User: A binder for this site on a Bacillus DUF1878 domain-containing protein has to cover greasy helical surface while accommodating the charged and polar groups around it. How do individual side chains meet that problem?

Target: MIRYQINIIKELITNNEQPFYIVVVKYLFEEVQVMALLNILSIFKARLENKKIAEFNKNDVLFKKFNINMNSLYAAVEPSVIEFNYYVCKIFYQKIDIKILINSLKEQSIYYSVCSYLLNQIDQKELMSEYSV

Starting minibinder, 66 residues: METIRFRSPSGNEYELRAESVDGDPFRQRLTLRRLTGSEPLEYVLDFDPEDMSFEQAVDLILFLIR

Computed backbone of the complex, before any changes:
């Protein structure tokens, strides 16, 4: 088991260009966790585009499994990186460096526009903290 | 609507279904169902080409199932 996982990691690193898959293997994300994460990003995109979210109800069981408040998730307001981090903590039961996570998704072209939006919020917060003297 | 059945390295049987989402000609829906085991599992992913290419979405799902 452990030797098999090490060999998979070596292949991913050597063949590169799949930074999100490396994160998945490094933190041992489960299939259900990644599907929840991806669906959060899909809903965030719909919120950013002001689209109705009623067609996503088939994943309600998935979000209930992680105790995610769907009234908040489906809210017609702009999503934020703070909200994203809250869901990540619930899905993975640990603190994940969300900048690393989001960059790994963006670099693999997974929900690129949403990831760019969230990274821009992180960068703006870092700039504001740097200038808040 | 296209459907592919396959077996994972762990021996589970899966069904991957691709279809268009009603009311949006650009959005696609991938439904992954695990057909074996005591408890059926179903995951749905809705995306459009800007989110992922179809091949990326399939590759991601195949990477996740073991």
């Amino acid at each position: 088991m452990i030797r098999y996982q090490i060999n998979i990691i070596k292949e991913l690193i050597t063949n590169n260009e799949q930074p999100f898959y490396i994160v998945v293997v490094k933190y041992l994300f489960e299939e259900v966790q990644v599907m929840a994460l991806l669906n959060i990003l899909s809903i965030f995109k719909a919120r950013l585009e002001n689209k109705k979210i009623a067609e996503f109800n088939k994943n309600d069981v998935l979000f209930k499994k992680f105790n995610i408040n769907m009234n908040s998730l489906y809210a017609a307001v702009e999503p934020s990186v703070i909200e994203f981090n809250y869901y990540v903590c619930k899905i993975f039961y640990q603190k994940i460096d969300i900048k690393i996570l989001i960059n790994s998704l963006k670099e693999q072209s997974i929900y690129y526009s949403v990831c760019s939006y969230l990274l821009n919020q992180i960068d703006q917060k870092e700039l504001m903290s740097e200038y808040s003297v | 609507m296209e459907t592919i059945r396959f077996r994972s390295p762990s021996g589970n049987e899966y069904e991957l279904r691709a279809e268009s989402v009603d009311g949006d000609p650009f959005r696609q829906r991938l439904t992954l169902r695990r057909l074996t085991g005591s408890e059926p599992l179903e995951y749905v992913l809705d995306f459009d080409p800007e989110d992922m290419s179809f091949e990326q979405a399939v590759d991601l799902i195949l990477f996740l199932i073991r």

Advisor: At the start, the binder's fourth strand hydrogen-bonds through its backbone to target Asn39, Ser42 and Asn59, while its helix rests against target Phe20, Tyr21, Val34 and Leu38. Every structure and verdict on binding here comes from computation, not measurement.

User: Binder Glu50, in a loop, forms a salt bridge with target Lys45. Rate E50Q as positive, negative or null for affinity.

Advisor: Null, the prediction says. Gln50 makes no lasting contact, so the bridge seems dispensable, perhaps because binder Asp51 also pairs with that lysine. The starting design remains the running best.

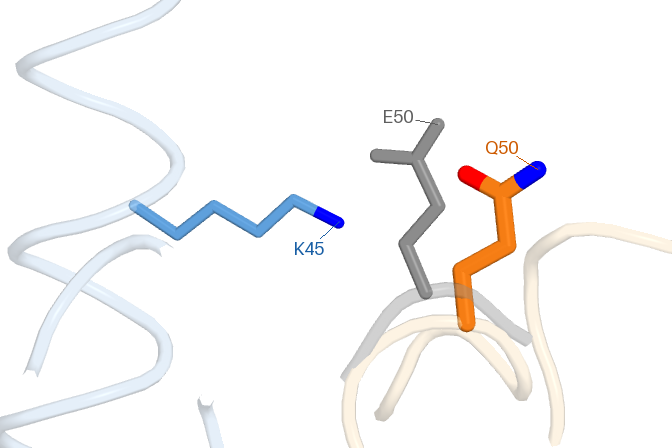
E50Q beside target Lys45, with the old side chain gray, the new one orange and target residues blue. These views use one predicted model apiece and draw its polar contacts as dashes; some don't hold up in repeat predictions, and the text doesn't count them.

User: Binder Tyr14, on the second strand, grazes target Glu31. Binder Asp51 pairs with target Lys45 and meets target Tyr111 through packing and a backbone hydrogen bond. Is Y14Q with D51Y harmful or helpful to the complex?

Advisor: Very harmful, as modelled, so both are dropped. No reliable binding arrangement emerges. Replacing the well-connected aspartate with a bulky neutral ring is the likelier cause, though neither change is tested alone.

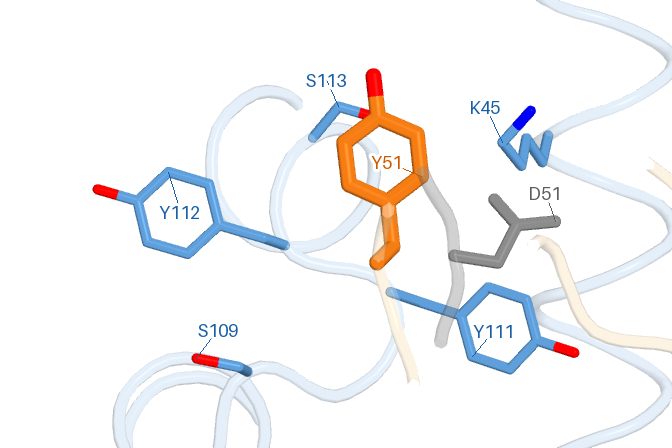
D51Y with target Lys45, Tyr111 and Tyr112.

User: The backbone of binder Asp46, on the fourth strand, hydrogen-bonds to target Ser42, and Asp59 on the binder helix brushes target Tyr21. Should I expect D46P with D59E to boost binding?

Advisor: No, expect a steep decline, and neither is kept. The binder cannot be placed with confidence. Proline lacks an amide hydrogen and distorts strands, which could explain this, but Glu59 may contribute.

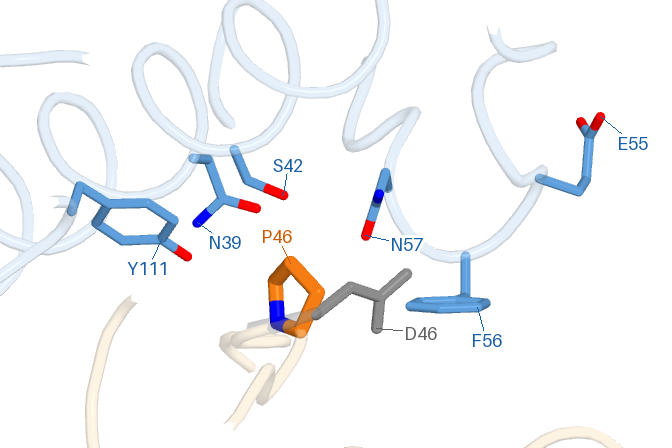
D46P with target Ser42, Phe56 and Tyr111.

User: Binder Ile65, just past the helix, skims target Glu31. How does I65V rate for affinity?

Advisor: Most likely null, by prediction, so Ile65 stays. Val65 holds no steady contact. Elsewhere, binder Phe47 gains packing against target Tyr111 while binder Tyr43 loses target Met35, and such shifts may cancel.

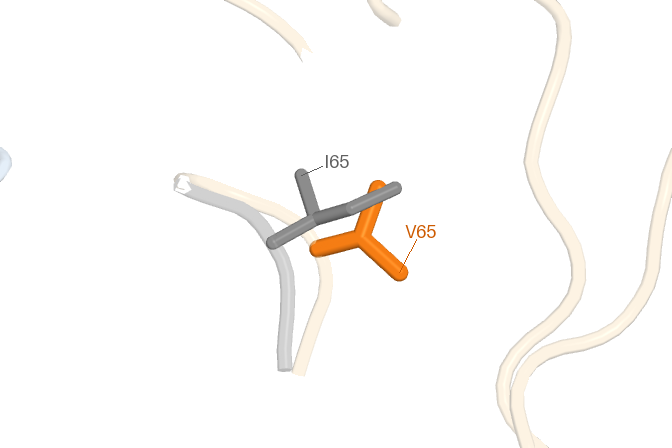
I65V, with the old binder laid onto the new pose and no target residue close enough to draw.

User: Leu64 on the binder helix rests against target Val34. Is L64Y harmful or helpful?

Advisor: Harmful, with a large predicted loss, so Leu64 stays. No convincing complex forms in the model. A larger ring tipped with a hydroxyl probably fits poorly against this nonpolar patch.

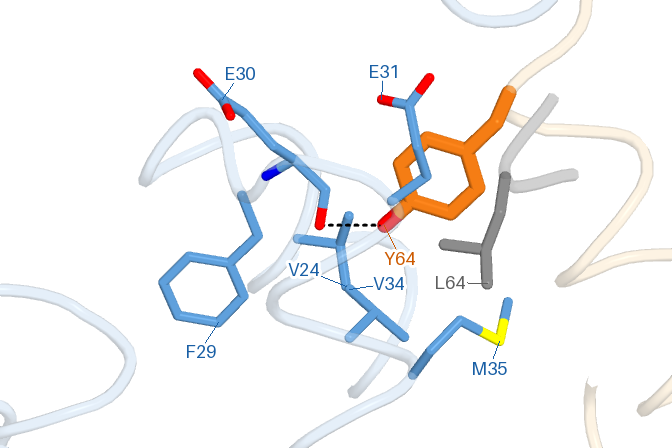
L64Y among target Val24, Glu31 and Val34.

User: Binder Arg27, in a loop, sits near target Lys51, which is also positive. Should I expect R27Y to boost binding?

Advisor: Yes, a boost is predicted, and R27Y joins the running best. Tyr27 has no stable target contact in this model, so the gain plausibly comes from removing repulsion.

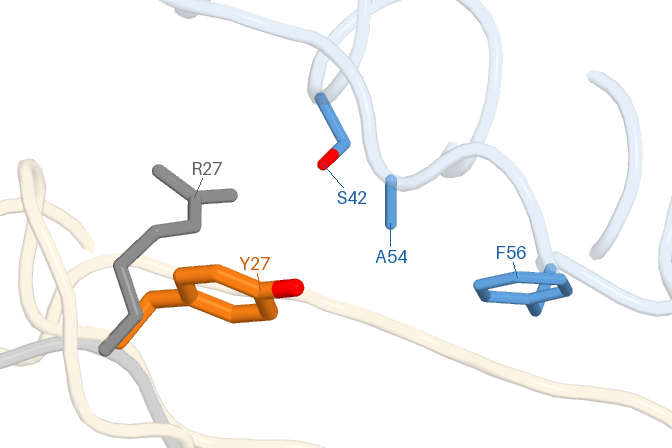
R27Y with target Ser42, Ala54 and Phe56.

User: Binder Met52, in a loop, lies against target Tyr111. Rate M52S as positive, negative or null.

Advisor: Strongly negative in the prediction, so Met52 stays. The binder's placement becomes uncertain. Small, polar serine presumably cannot cover the aromatic ring as methionine does.

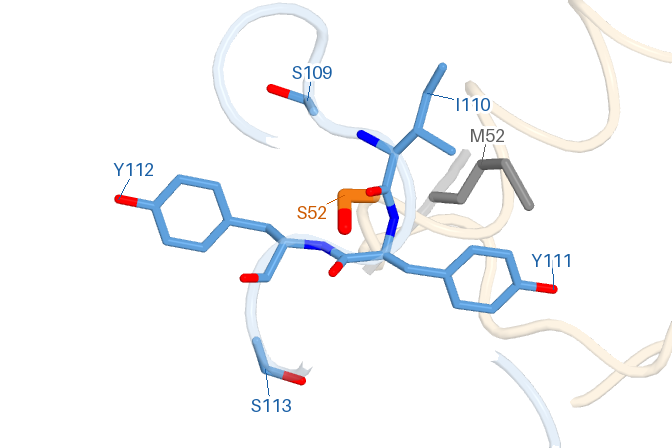
M52S laid onto the earlier design's pose, near target Ile110 and Tyr111.

User: Binder Ile65 still makes only glancing contact with target Glu31. Does I65M harm or help the complex?

Advisor: It is predicted to help, and is carried forward. Met65 packs against that glutamate and the binder shifts. New hydrogen bonds join binder Tyr27 to target Glu49, binder Gln56 to target Tyr21, and the backbones of binder Asp51 and target Tyr112. Binder Tyr43 loses target Val32 and Leu62, and Gln56 loses its bond to target Gln108. Methionine's flexible reach, which valine lacks, may favor this seating.

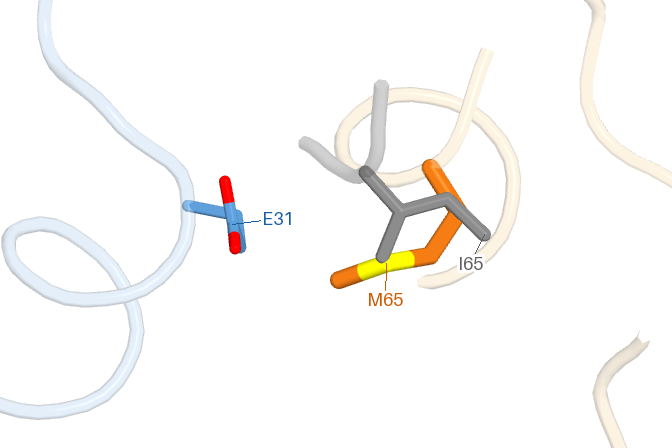
I65M beside target Glu31.

User: Binder Asp59 now packs against target Tyr21 and hydrogen-bonds to it through both backbone and side chain. Should I expect a boost from D59F?

Advisor: No, expect a sharp decline, so Asp59 stays. No dependable bound arrangement is found. Phenylalanine cannot accept the side-chain hydrogen bond, and its bulk may crowd the tyrosine.

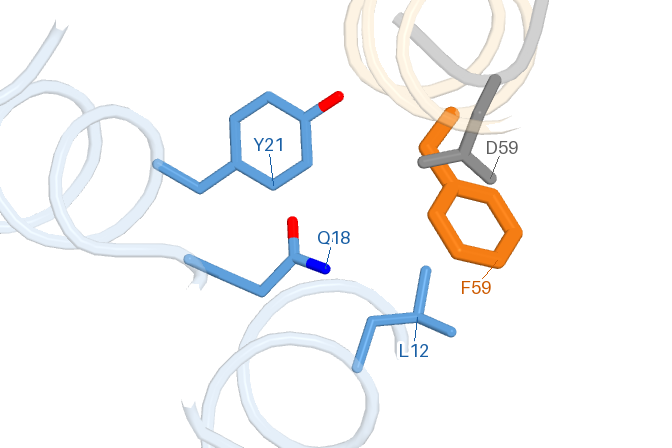
D59F with target Leu12, Gln18 and Tyr21.

User: Binder Tyr43, on the fourth strand, touches target Met35. Gln56 on the binder helix bonds to target Tyr21 and leans on target Ile110. Rate Y43W with Q56R for affinity.

Advisor: Positive, as computed, and both enter the running best. Trp43 spans target Met35, Leu38 and Asn39, hydrogen-bonding to the last. Arg56 bonds to the backbone of target Gln108 and lies along that residue and Ile110, while binder Leu60 regains packing against target Tyr21. The broader ring and longer side chain could each help, and this round cannot divide the credit.

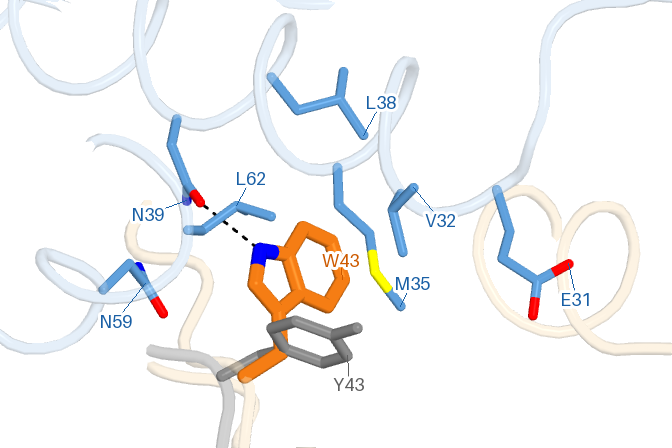
Y43W with target Met35, Leu38 and Asn39.

User: Binder Ile4, on the first strand, contacts target Ile6. Is I4T harmful or helpful?

Advisor: Neither; it is predicted to be roughly neutral and is not kept. Thr4 loses the contact, while binder Arg34 gains a salt bridge to target Glu31. The packing may be minor, or the bridge may compensate.

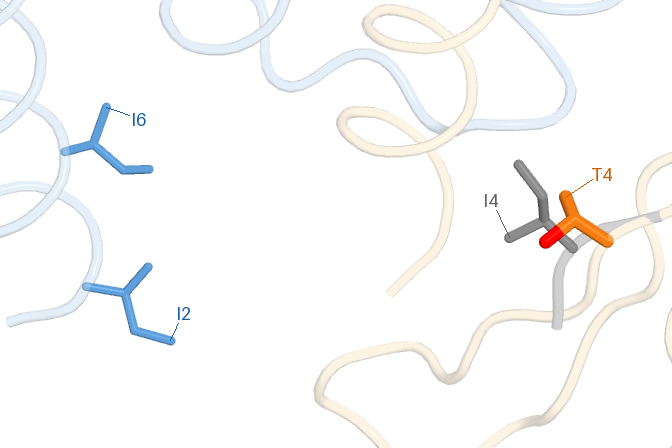
I4T near target Ile2 and Ile6.

User: Binder Leu41, on the fourth strand, just reaches target Met35, and binder Leu64 sits against target Val34. Should I expect L41F with L64I to boost binding?

Advisor: No, expect about the same, so the running best stands. Phe41 settles against the methionine and Ile64 keeps the valine contact. Position 64 seems to tolerate a similarly sized aliphatic group, although opposing effects could hide within the pair.

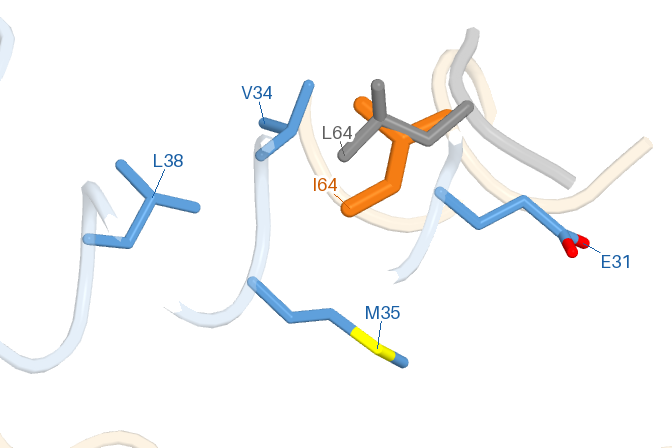
L64I with target Val34, Met35 and Leu38.

User: Binder Met52 now covers target Ile110 and Tyr111. Is M52F positive, negative or null?

Advisor: Negative in the model, though less so than serine, and Met52 stays. Phe52 keeps both partners, and binder Asp51 gains contacts with target Tyr112, but binder Arg56 loses target Ile110. A rigid ring may share this space less well than a flexible chain.

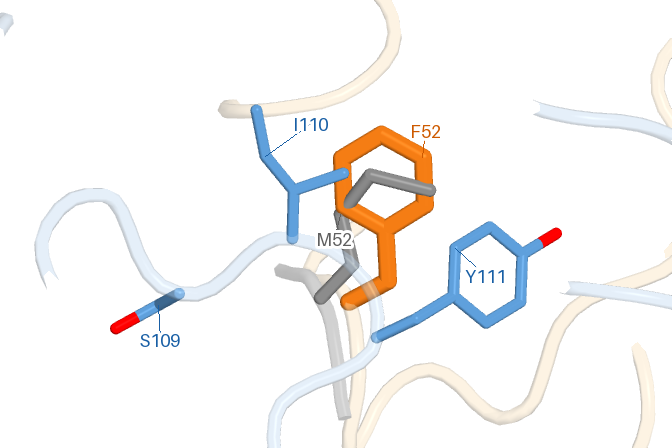
M52F with target Ser109, Ile110 and Tyr111.

User: Binder Arg5, on the first strand, has no persistent target contact. Does R5I harm or help?

Advisor: Neither, by prediction, and it is not adopted. Ile5 also leaves the target alone, which probably explains the indifference.

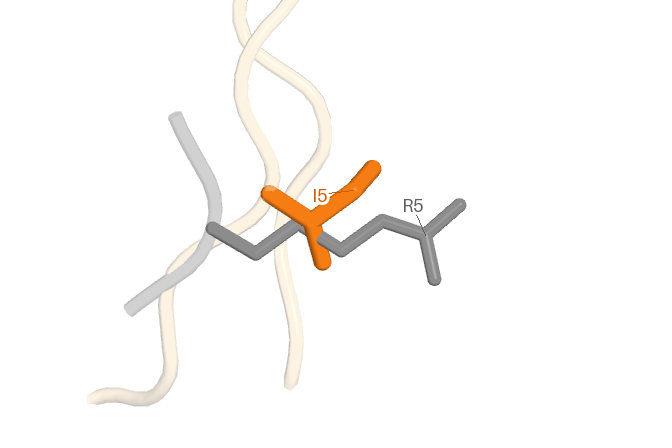
R5I, with no target residue close enough to draw.

User: Binder Arg56 bonds to the backbone of target Gln108 and packs against it and Ile110. Should I expect R56Y to strengthen binding?

Advisor: No, expect a large decline, so Arg56 stays. Tyr56 still engages target Gln108, even adding a hydrogen bond, but loses Ile110. Binder Trp43 also gives up target Leu38 and Asn39 while gaining Val32. The ring may unsettle the wider interface.

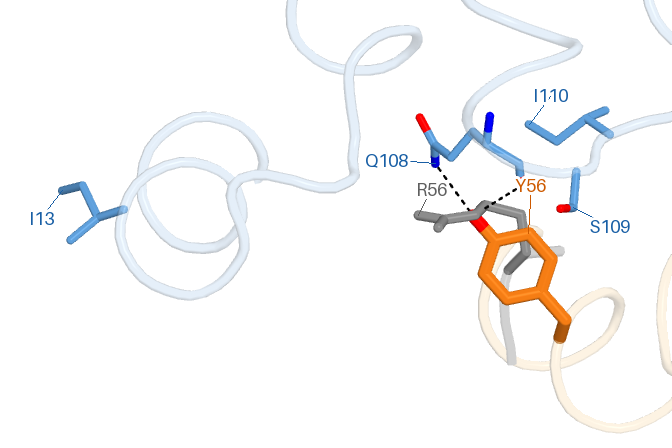
R56Y with target Ile13, Gln108 and Ile110.

User: Binder Arg7, on the first strand, has no regular partner, and the binder's terminal Arg66 grazes target Glu31. Rate R7N with R66K for affinity.

Advisor: Null is the prediction, and neither is kept. Neither new side chain holds onto the target. Binder Leu41 gains packing against target Met35 and binder Glu42 pairs with target Lys58, without evident benefit.

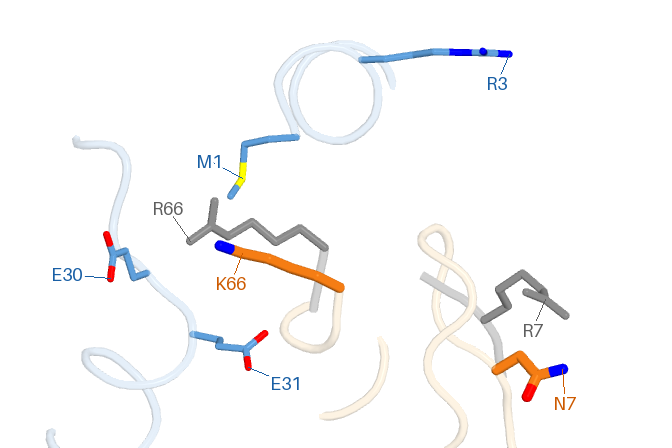
R66K and R7N with target Met1, Arg3, Glu30 and Glu31.

User: Which design comes out best?

Advisor: The one carrying R27Y, Y43W, Q56R and I65M. It is predicted to bind far better than the start, with a confidently modelled interface.

Final sequence: METIRFRSPSGNEYELRAESVDGDPFYQRLTLRRLTGSEPLEWVLDFDPEDMSFERAVDLILFLMR

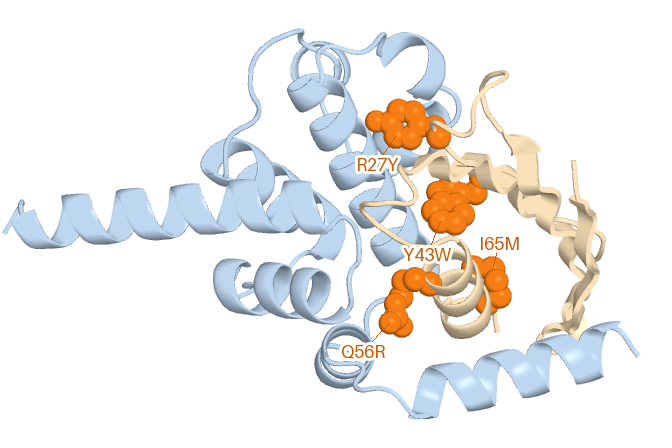
The final complex, with the target pale blue, the binder pale orange and side chains that differ from the start as orange spheres.

User: What does this target want from a binder?

Advisor: The predictions favor a strand whose backbone, at binder Val44 and Asp46, bonds to target Asn39, Asn59 and Ser42. Beside it, binder Leu60, Phe63 and a leucine-sized aliphatic residue at 64 cover the nonpolar helical surface. They favor aspartate at binder 51 for target Lys45 and the Tyr111 loop, aspartate at 59 for target Tyr21, and flexible methionines at 52 and 65. Binder Trp43 and Arg56 are favored as a pair, and uncharged tyrosine is preferred to arginine at 27.

They disfavor the aromatic replacements tried at binder 52, 56, 59 and 64, and a small polar residue at 52. Tyrosine at 51 and proline at 46 are also suspect, though each appears only alongside another change. Binder positions 4, 5, 7, 50 and 66 look tolerant. An added contact does not by itself improve predicted binding, so judge each change by what the whole interface keeps.